The target was acyl carrier protein from Streptococcus.

Target sequence: MTKDEIYARIQKILVEQKGEDFLISPDLSLNDQIAEDSVEVMEFVISLEDEFGMDISDHDIENLTTLSDIVSYIQNKNVR

Starting nanobody (VHH), numbered sequentially along the chain: QVQLVESGGGVVQPGRSLRLSCAASGFTLGDYSMGWYRQAPGKQRELVASIFSSEGGTYYADSVKGRFTISRDNSKNTMYLQMNSLKPEDTAVYYCAKLSLTSDGKYELVWGQGTQVTVSS

Predicted starting complex, target first:
Amino acid sequence: MTKDEIYARIQKILVEQKGEDFLISPDLSLNDQIAEDSVEVMEFVISLEDEFGMDISDHDIENLTTLSDIVSYIQNKNVR
Amino acid sequence: QVQLVESGGGVVQPGRSLRLSCAASGFTLGDYSMGWYRQAPGKQRELVASIFSSEGGTYYADSVKGRFTISRDNSKNTMYLQMNSLKPEDTAVYYCAKLSLTSDGKYELVWGQGTQVTVSS
């Protein structure tokens, strides 16, 4: 799965969660622009787990700062 | 100063094509995530297609997948939306937008003025 494909799927998730006009960028912060609190972080993480068929540990979440970090994590875990 | 100028809108029959252009000035278009949006009368503005700052990856709303293509030409600092197989429900004002994050991390969209697309028989 390419990074471009992962970005596109995340854009769709966030249009559904944040609003039909939400535009992503690799430098968006998980805790500032993507989510406003820990509940929203976990809602987004659950959506990622469902979309990409993986489990994301709490330890790994702590190391995911930006959207580009998240995309790299998913790519490495989903292989290719 | 940052400016976005859309062009290429018009009135067309269903099934025809249009190509929208978004000319950028005051910044390098290829360094930022950019989007095409539309707003039909009485509806909220929606993201139609986007092109991300990294590597040129793209997103399309389900309503336009397979019919619309977003692209950019960095030598002209211009983004495009090729709209094929147009339907009456594509009738809207189309806007381009640039995503900017401020130094303190605030999310901000910079908008163009819009170009009208009308699809009617």

All structures and effects described here were predicted by computation and judged at the binding interface, not measured.

The first variant carried G57K in CDR2, where the binder's Gly57 only grazed target Asp4. Its affinity was estimated to be far lower than that of the starting design, which served as the reference. No reliable binding pose emerged, suggesting that a long, charged side chain fitted poorly or that the loop needed the flexibility of glycine.

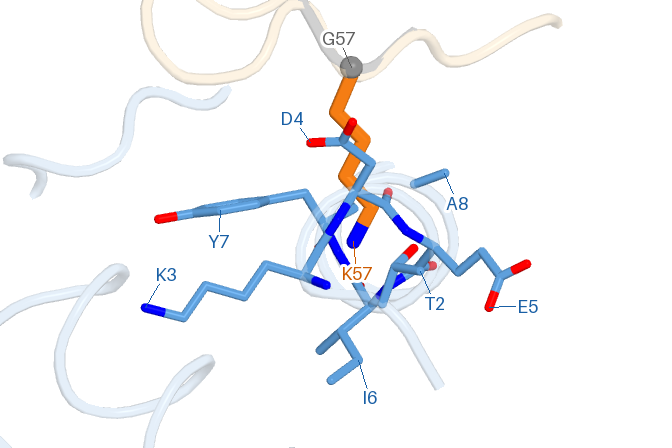
G57K laid onto the earlier design's pose near target Asp4, Tyr7 and Ala8, with the old side chain gray, the new one orange and target residues blue. Dashes in these pictures mark polar contacts in a single prediction; the text goes by what most predictions agree on, which may be fewer bonds.

Y59D replaced a CDR2 tyrosine that lay against Gln11 and Lys12 on a target helix. Set against the reference, the variant's predicted affinity came out far behind. It could not be placed on the target with confidence, probably because a short carboxylate could not cover the helix as the aromatic ring had.

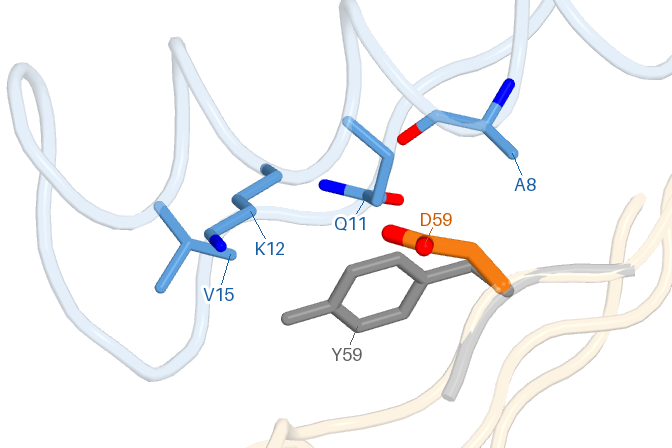
Y59D laid onto the earlier design's pose, beside target Ala8, Gln11, Lys12 and Val15.

S50L changed a CDR2 serine in marginal contact with target Gln11 and Leu23. The edit was a large loss for predicted binding. No convincing complex was obtained, and the larger leucine may have crowded a space suited to a small residue.

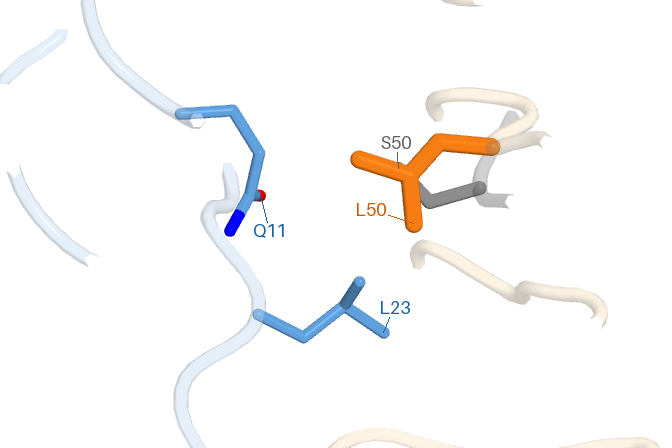
S50L with target Gln11 and Leu23.

S53E put an acid in place of a CDR2 serine that brushed target Pro26. Affinity was estimated to be lower than that of the reference. Glu53 packed against Pro26 but came close to target Asp27, while binder Leu101 and Tyr107 lost their contacts with target Asp27 and Leu28, respectively. Repulsion between the acids plausibly outweighed the added packing.

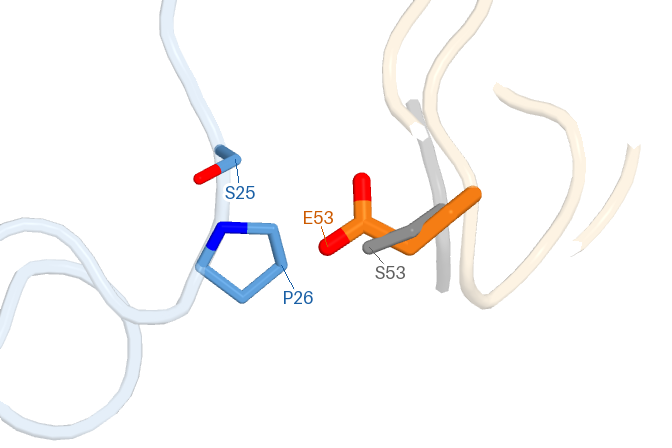
S53E with target Ser25 and Pro26.

L99D altered a CDR3 leucine that rested on target Leu23 and Ser25. The variant's computed affinity fell behind that of the reference. The binder adopted a different pose, in which Asp99 formed a salt bridge with target Lys3, hydrogen-bonded to Tyr7 and touched Pro26. These contacts apparently did not compensate for giving up the original arrangement around Leu23.

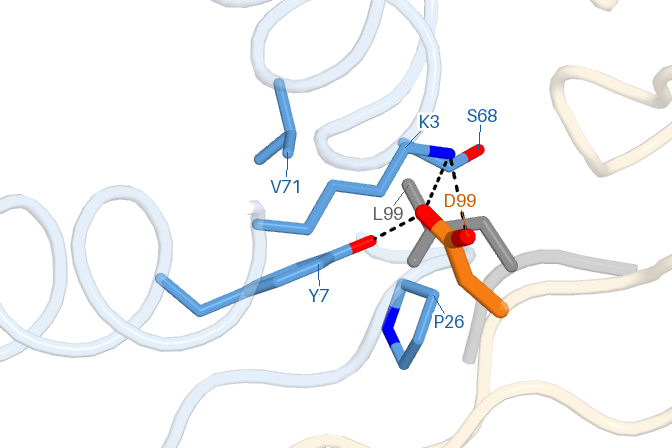
L99D with the old binder laid onto the new pose, near target Lys3, Tyr7 and Pro26.

S33Y enlarged a CDR1 serine that contacted target Leu23 and Ser25 and hydrogen-bonded to the backbone of Ile24. The edit was predicted to cost a great deal of binding. The variant had no dependable pose, consistent with there being too little room for a ring so close to the target backbone.

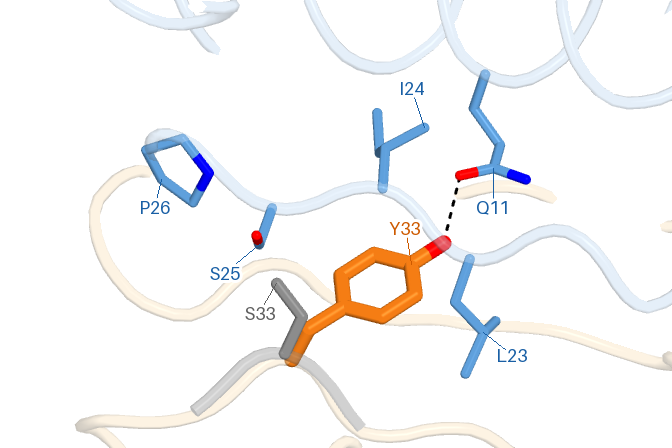
S33Y with target Gln11 and Leu23 through Pro26.

Y107P replaced a CDR3 tyrosine that packed against target Phe22 and Leu28 and hydrogen-bonded to the backbone of Leu23. Affinity was estimated to be higher than that of the reference, and this variant became the new reference. Pro107 lay against target Gln33, and the framework contacts rearranged. Binder Arg45 gained a salt bridge with target Asp21, and binder Tyr37 moved its hydrogen bond from the backbone of Asp21 to that of Glu20. Target Glu20 lost its backbone-to-backbone bond with binder Leu47 but was also no longer near the like charge of binder Glu46. Proline may have shaped CDR3 so that the framework met this acidic stretch more favorably.

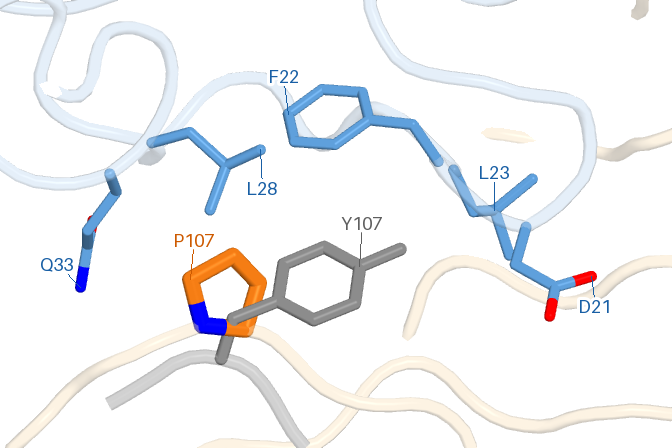
Y107P with target Asp21, Phe22, Leu23, Leu28 and Gln33.

Y59E, made with Pro107 in place, removed the CDR2 ring that now covered target Ala8, Gln11 and Lys12. Compared with the reference, modelled affinity came out far behind. Glu59 contacted target Tyr7 and Ala8 and sat near the like charge of Asp4. Binder Pro107 picked up target Phe22, but a hydrogen bond from the backbone of binder Leu47 to target Glu20 disappeared. Lost aromatic packing, compounded by repulsion, was the likely cause.

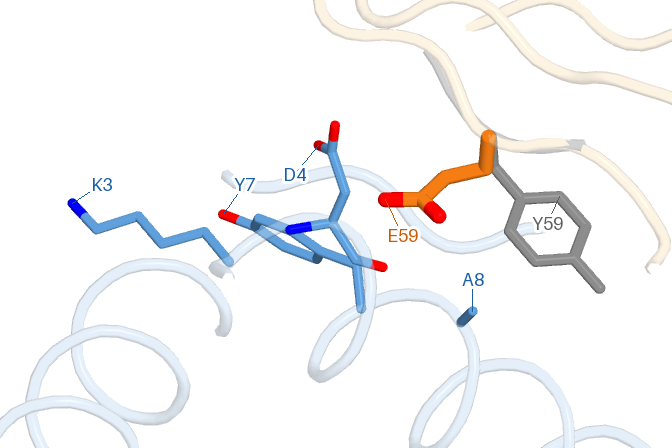
Y59E with the old binder laid onto the new pose, near target Asp4, Tyr7 and Ala8.

S33D introduced a charge where the CDR1 serine hydrogen-bonded to the backbone of target Ile24. The edit was a large loss for computed binding. No pose could be assigned with confidence. Aspartate lacks the hydroxyl donor and is costly to bury, either of which could have mattered here.

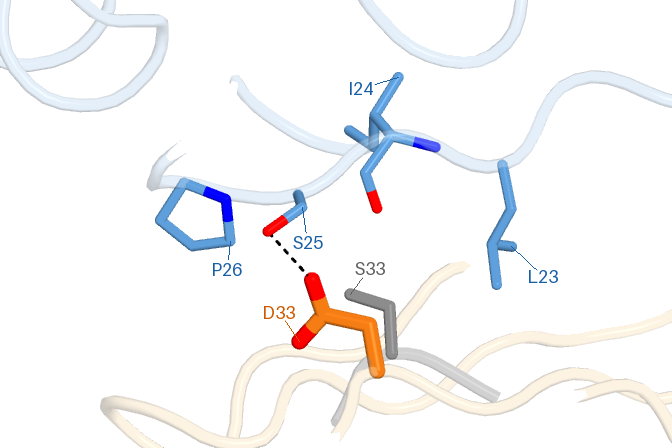
S33D with target Leu23, Ile24, Ser25 and Pro26.

L109I exchanged a CDR3 leucine, in contact with target Asp21 and Leu23, for its isomer. The variant's affinity was estimated to be far below that of the reference. The pose changed, leaving Ile109 only glancing contact with target Tyr7 and Leu23. Since the two side chains are similarly hydrophobic, branching next to the backbone probably spoiled the fit.

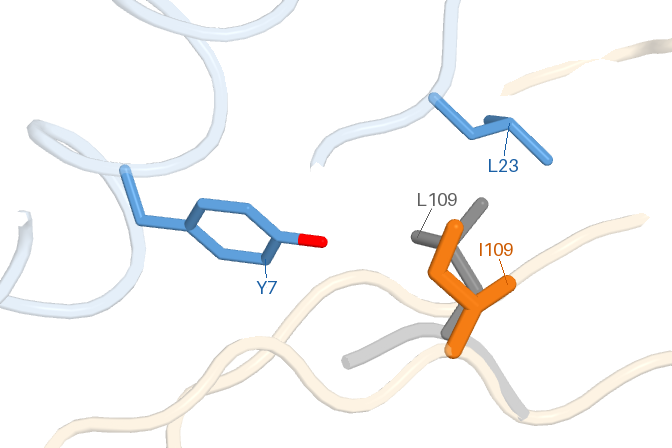
L109I with the old binder laid onto the new pose, near target Tyr7 and Leu23.

Y59W placed a larger aromatic group where the CDR2 tyrosine met target Ala8, Gln11 and Lys12. Predicted affinity trailed that of the reference by a wide margin. Trp59 kept Ala8 and Gln11 but not Lys12. Although binder Ser33 gained a hydrogen bond to target Ser25, binder Tyr37 and Leu47 lost theirs to target Glu20. Aromatic character alone thus seemed insufficient, and the bulkier ring may have disturbed the neighboring framework.

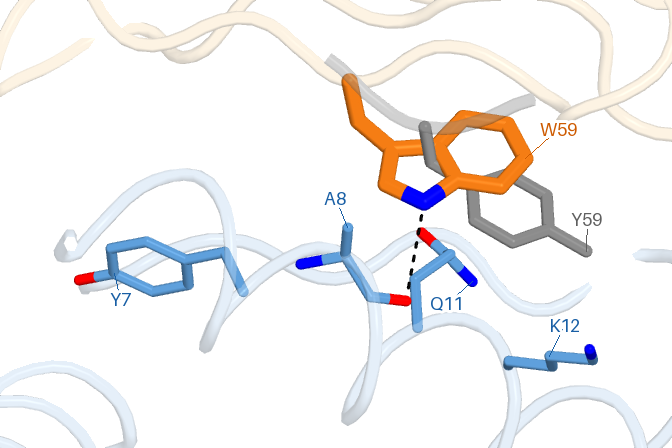
Y59W with target Tyr7, Ala8, Gln11 and Lys12.

P107I changed the CDR3 proline that rested on target Gln33. The edit was predicted to be roughly binding-neutral and was not kept. Ile107 contacted target Phe22, while binder Leu101 took up Gln33 and binder Leu99 let go of target Leu28. Binder Lys106 traded a hydrogen bond to the backbone of target Asp32 for a salt bridge with target Glu36. These gains and losses appeared to cancel.

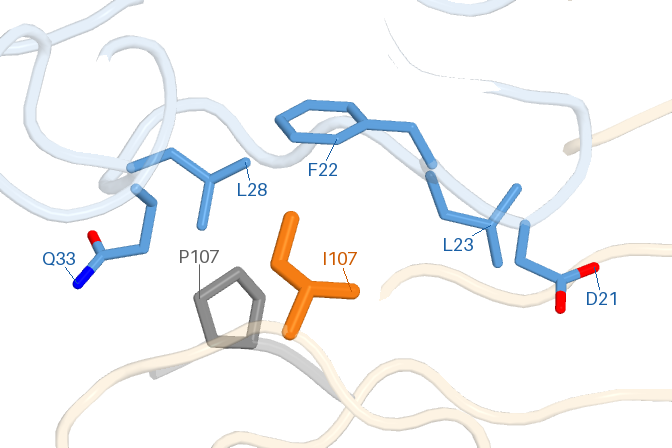
P107I with target Phe22, Leu28 and Gln33.

S50E lengthened and charged the CDR2 serine that lay just within reach of target Gln11 and Leu23. Affinity was estimated to be much lower than that of the reference. Yet Glu50 packed against Leu23 and hydrogen-bonded to the backbone of target Ile24, and binder Pro107 gained target Phe22. The contacts did not explain the result, although a poor tolerance for larger residues would fit both this edit and S50L.

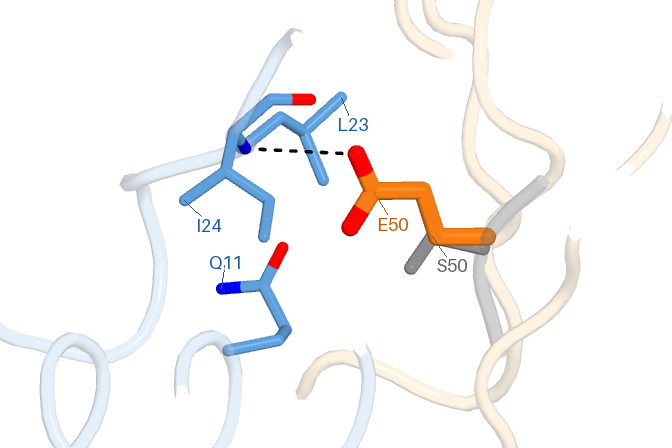
S50E with target Gln11, Leu23 and Ile24.

Y59S kept a hydroxyl in CDR2 but removed the ring that spanned target Ala8, Gln11 and Lys12. Set against the reference, computed affinity came out far behind. Ser59 reached only Ala8, and binder Tyr37 no longer packed against target Glu20. Together with the other edits here, this suggested that the size and shape of tyrosine matched the helix surface.

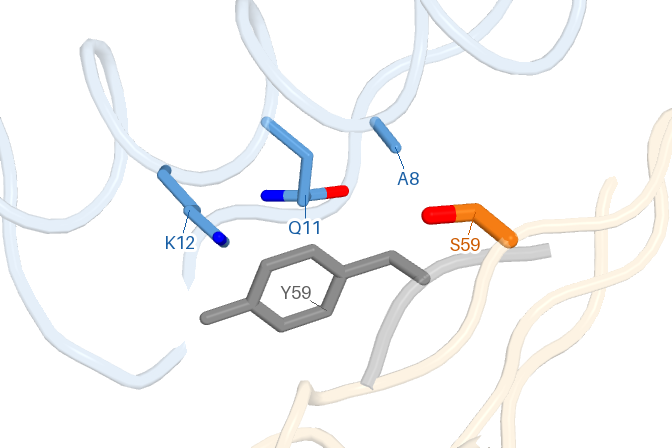
Y59S with target Ala8, Gln11 and Lys12.

M34S shortened a CDR1 methionine that had little contact with target Leu23. The edit was a loss for predicted binding. Ser34 remained just as peripheral, while binder Glu55 gained packing and a hydrogen bond with target Tyr7, and binder Lys106 paired with target Glu36. These additions did not account for the loss. This position usually points into the nanobody core, so serine may have weakened the support beneath CDR1.

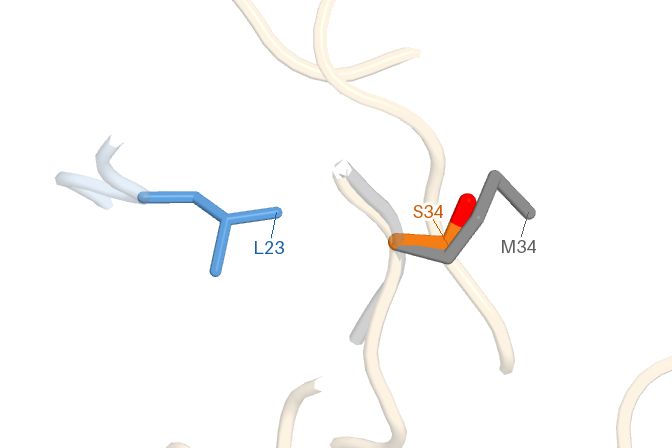
M34S with target Leu23.

S33T added a methyl group to the CDR1 serine that bonded to the backbone of target Ile24. The variant's affinity was estimated to exceed that of the reference, making S33T/Y107P the new reference. Thr33 packed against target Leu23 and Ser25 and hydrogen-bonded to Ser25, and binder Phe52 gained contact with target Ser25 and Pro26. At target Glu20, packing by binder Gln44 replaced the interactions of binder Tyr37 and Leu47. Threonine probably filled the site better while remaining small, neutral and able to donate a hydrogen bond.

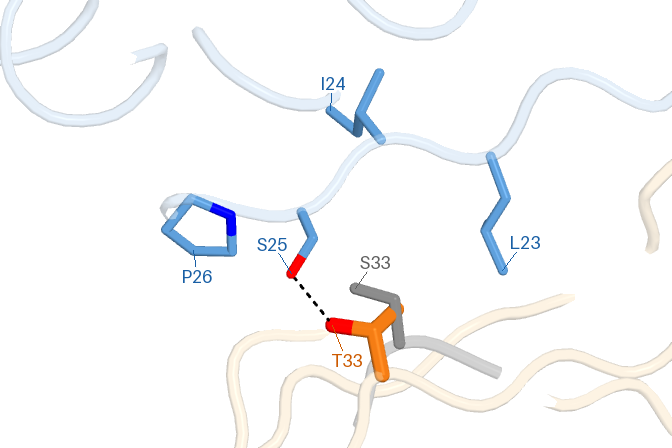
S33T with target Leu23, Ile24, Ser25 and Pro26.

G57E gave an acidic side chain to the CDR2 glycine that skimmed target Asp4. Modelled affinity fell far behind that of the reference. In an altered pose, Glu57 formed salt bridges with target Arg9 and Lys12 but approached target Glu51. Because both charges had fared badly here, the difficulty probably lay in replacing glycine with a long side chain.

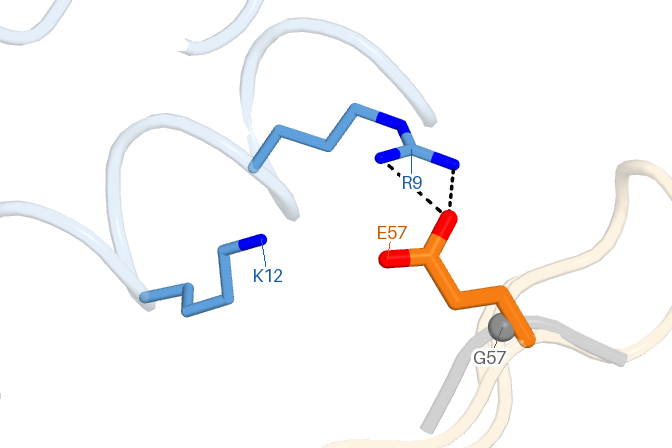
G57E with the old binder laid onto the new pose, near target Arg9 and Lys12.

P107Y restored the original CDR3 tyrosine, now alongside Thr33, in place of the proline that touched target Gln33. The edit was a large loss for predicted binding. Tyr107 packed against target Leu28 and Gln33 without recovering its earlier contact with Phe22 or its bond to Leu23. Contacts alone did not explain the size of the loss, which may have reflected the ring's bulk or its effect on loop shape.

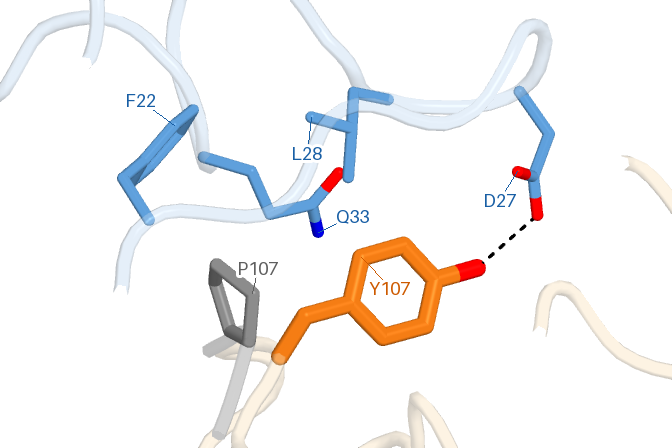
P107Y with target Phe22, Asp27, Leu28 and Gln33.

G105H replaced a CDR3 glycine whose backbone hydrogen-bonded to target Gln33. Affinity was estimated to be close to that of the reference, which was retained. His105 kept the bond, and binder Leu99 gained contact with target Leu23. An interaction made through the backbone presumably depended little on the side chain.

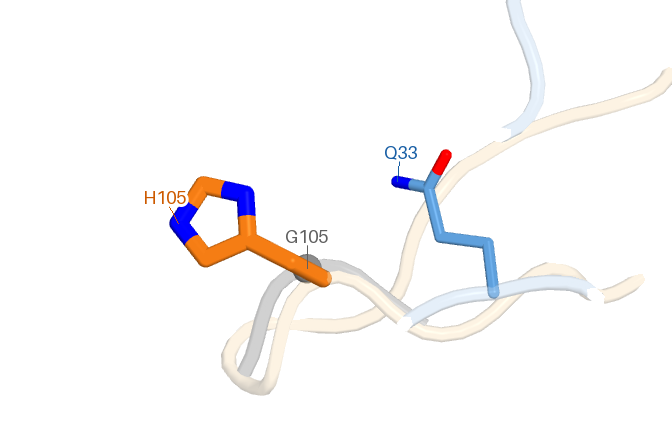
G105H with target Gln33.

The best design overall was S33T/Y107P, which had a confidently modelled interface and was predicted to bind far better than the starting nanobody.

Final sequence: QVQLVESGGGVVQPGRSLRLSCAASGFTLGDYTMGWYRQAPGKQRELVASIFSSEGGTYYADSVKGRFTISRDNSKNTMYLQMNSLKPEDTAVYYCAKLSLTSDGKPELVWGQGTQVTVSS

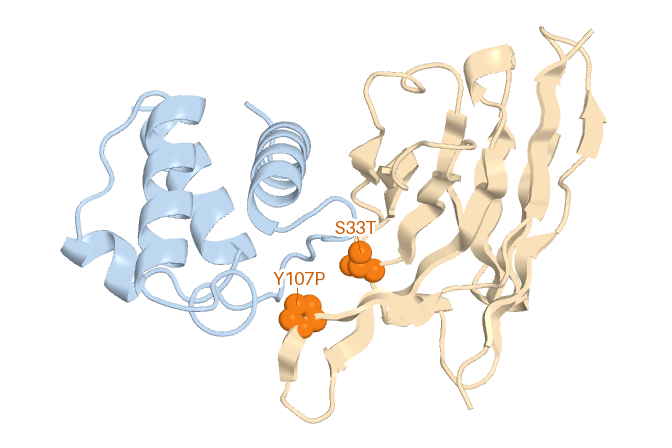
The whole final complex, with the target pale blue, the binder pale orange and the side chains that differ from the start as orange spheres.

Taken together, the predictions favored a binder that fitted closely around the target loop from Glu20 to Pro26 and the helix face from Tyr7 to Lys12. Binder Thr33, Leu47 and Leu109 surrounded target Leu23. Position 33 called for a small, neutral hydroxyl residue, with threonine ahead of serine, and position 109 for leucine over its isomer. On the helix, binder position 59 favored tyrosine over every replacement tried. Near target Gln33, binder position 107 favored proline over tyrosine, with isoleucine about equal to proline where tested, while position 105 bonded through its backbone and accepted glycine or histidine. Binder Phe52 bridged the helix and loop, and binder Arg45 and Asp62 formed salt bridges with target Asp21 and Lys12, respectively, although none of these was edited.

The predictions argued against enlarging binder Ser50 or Gly57, trimming Met34 to serine, or placing acids at binder positions 33, 50, 53, 57, 59 or 99 against this acidic target. They favored preserving the pose and matching side-chain shape over adding salt bridges that came with a different binding arrangement.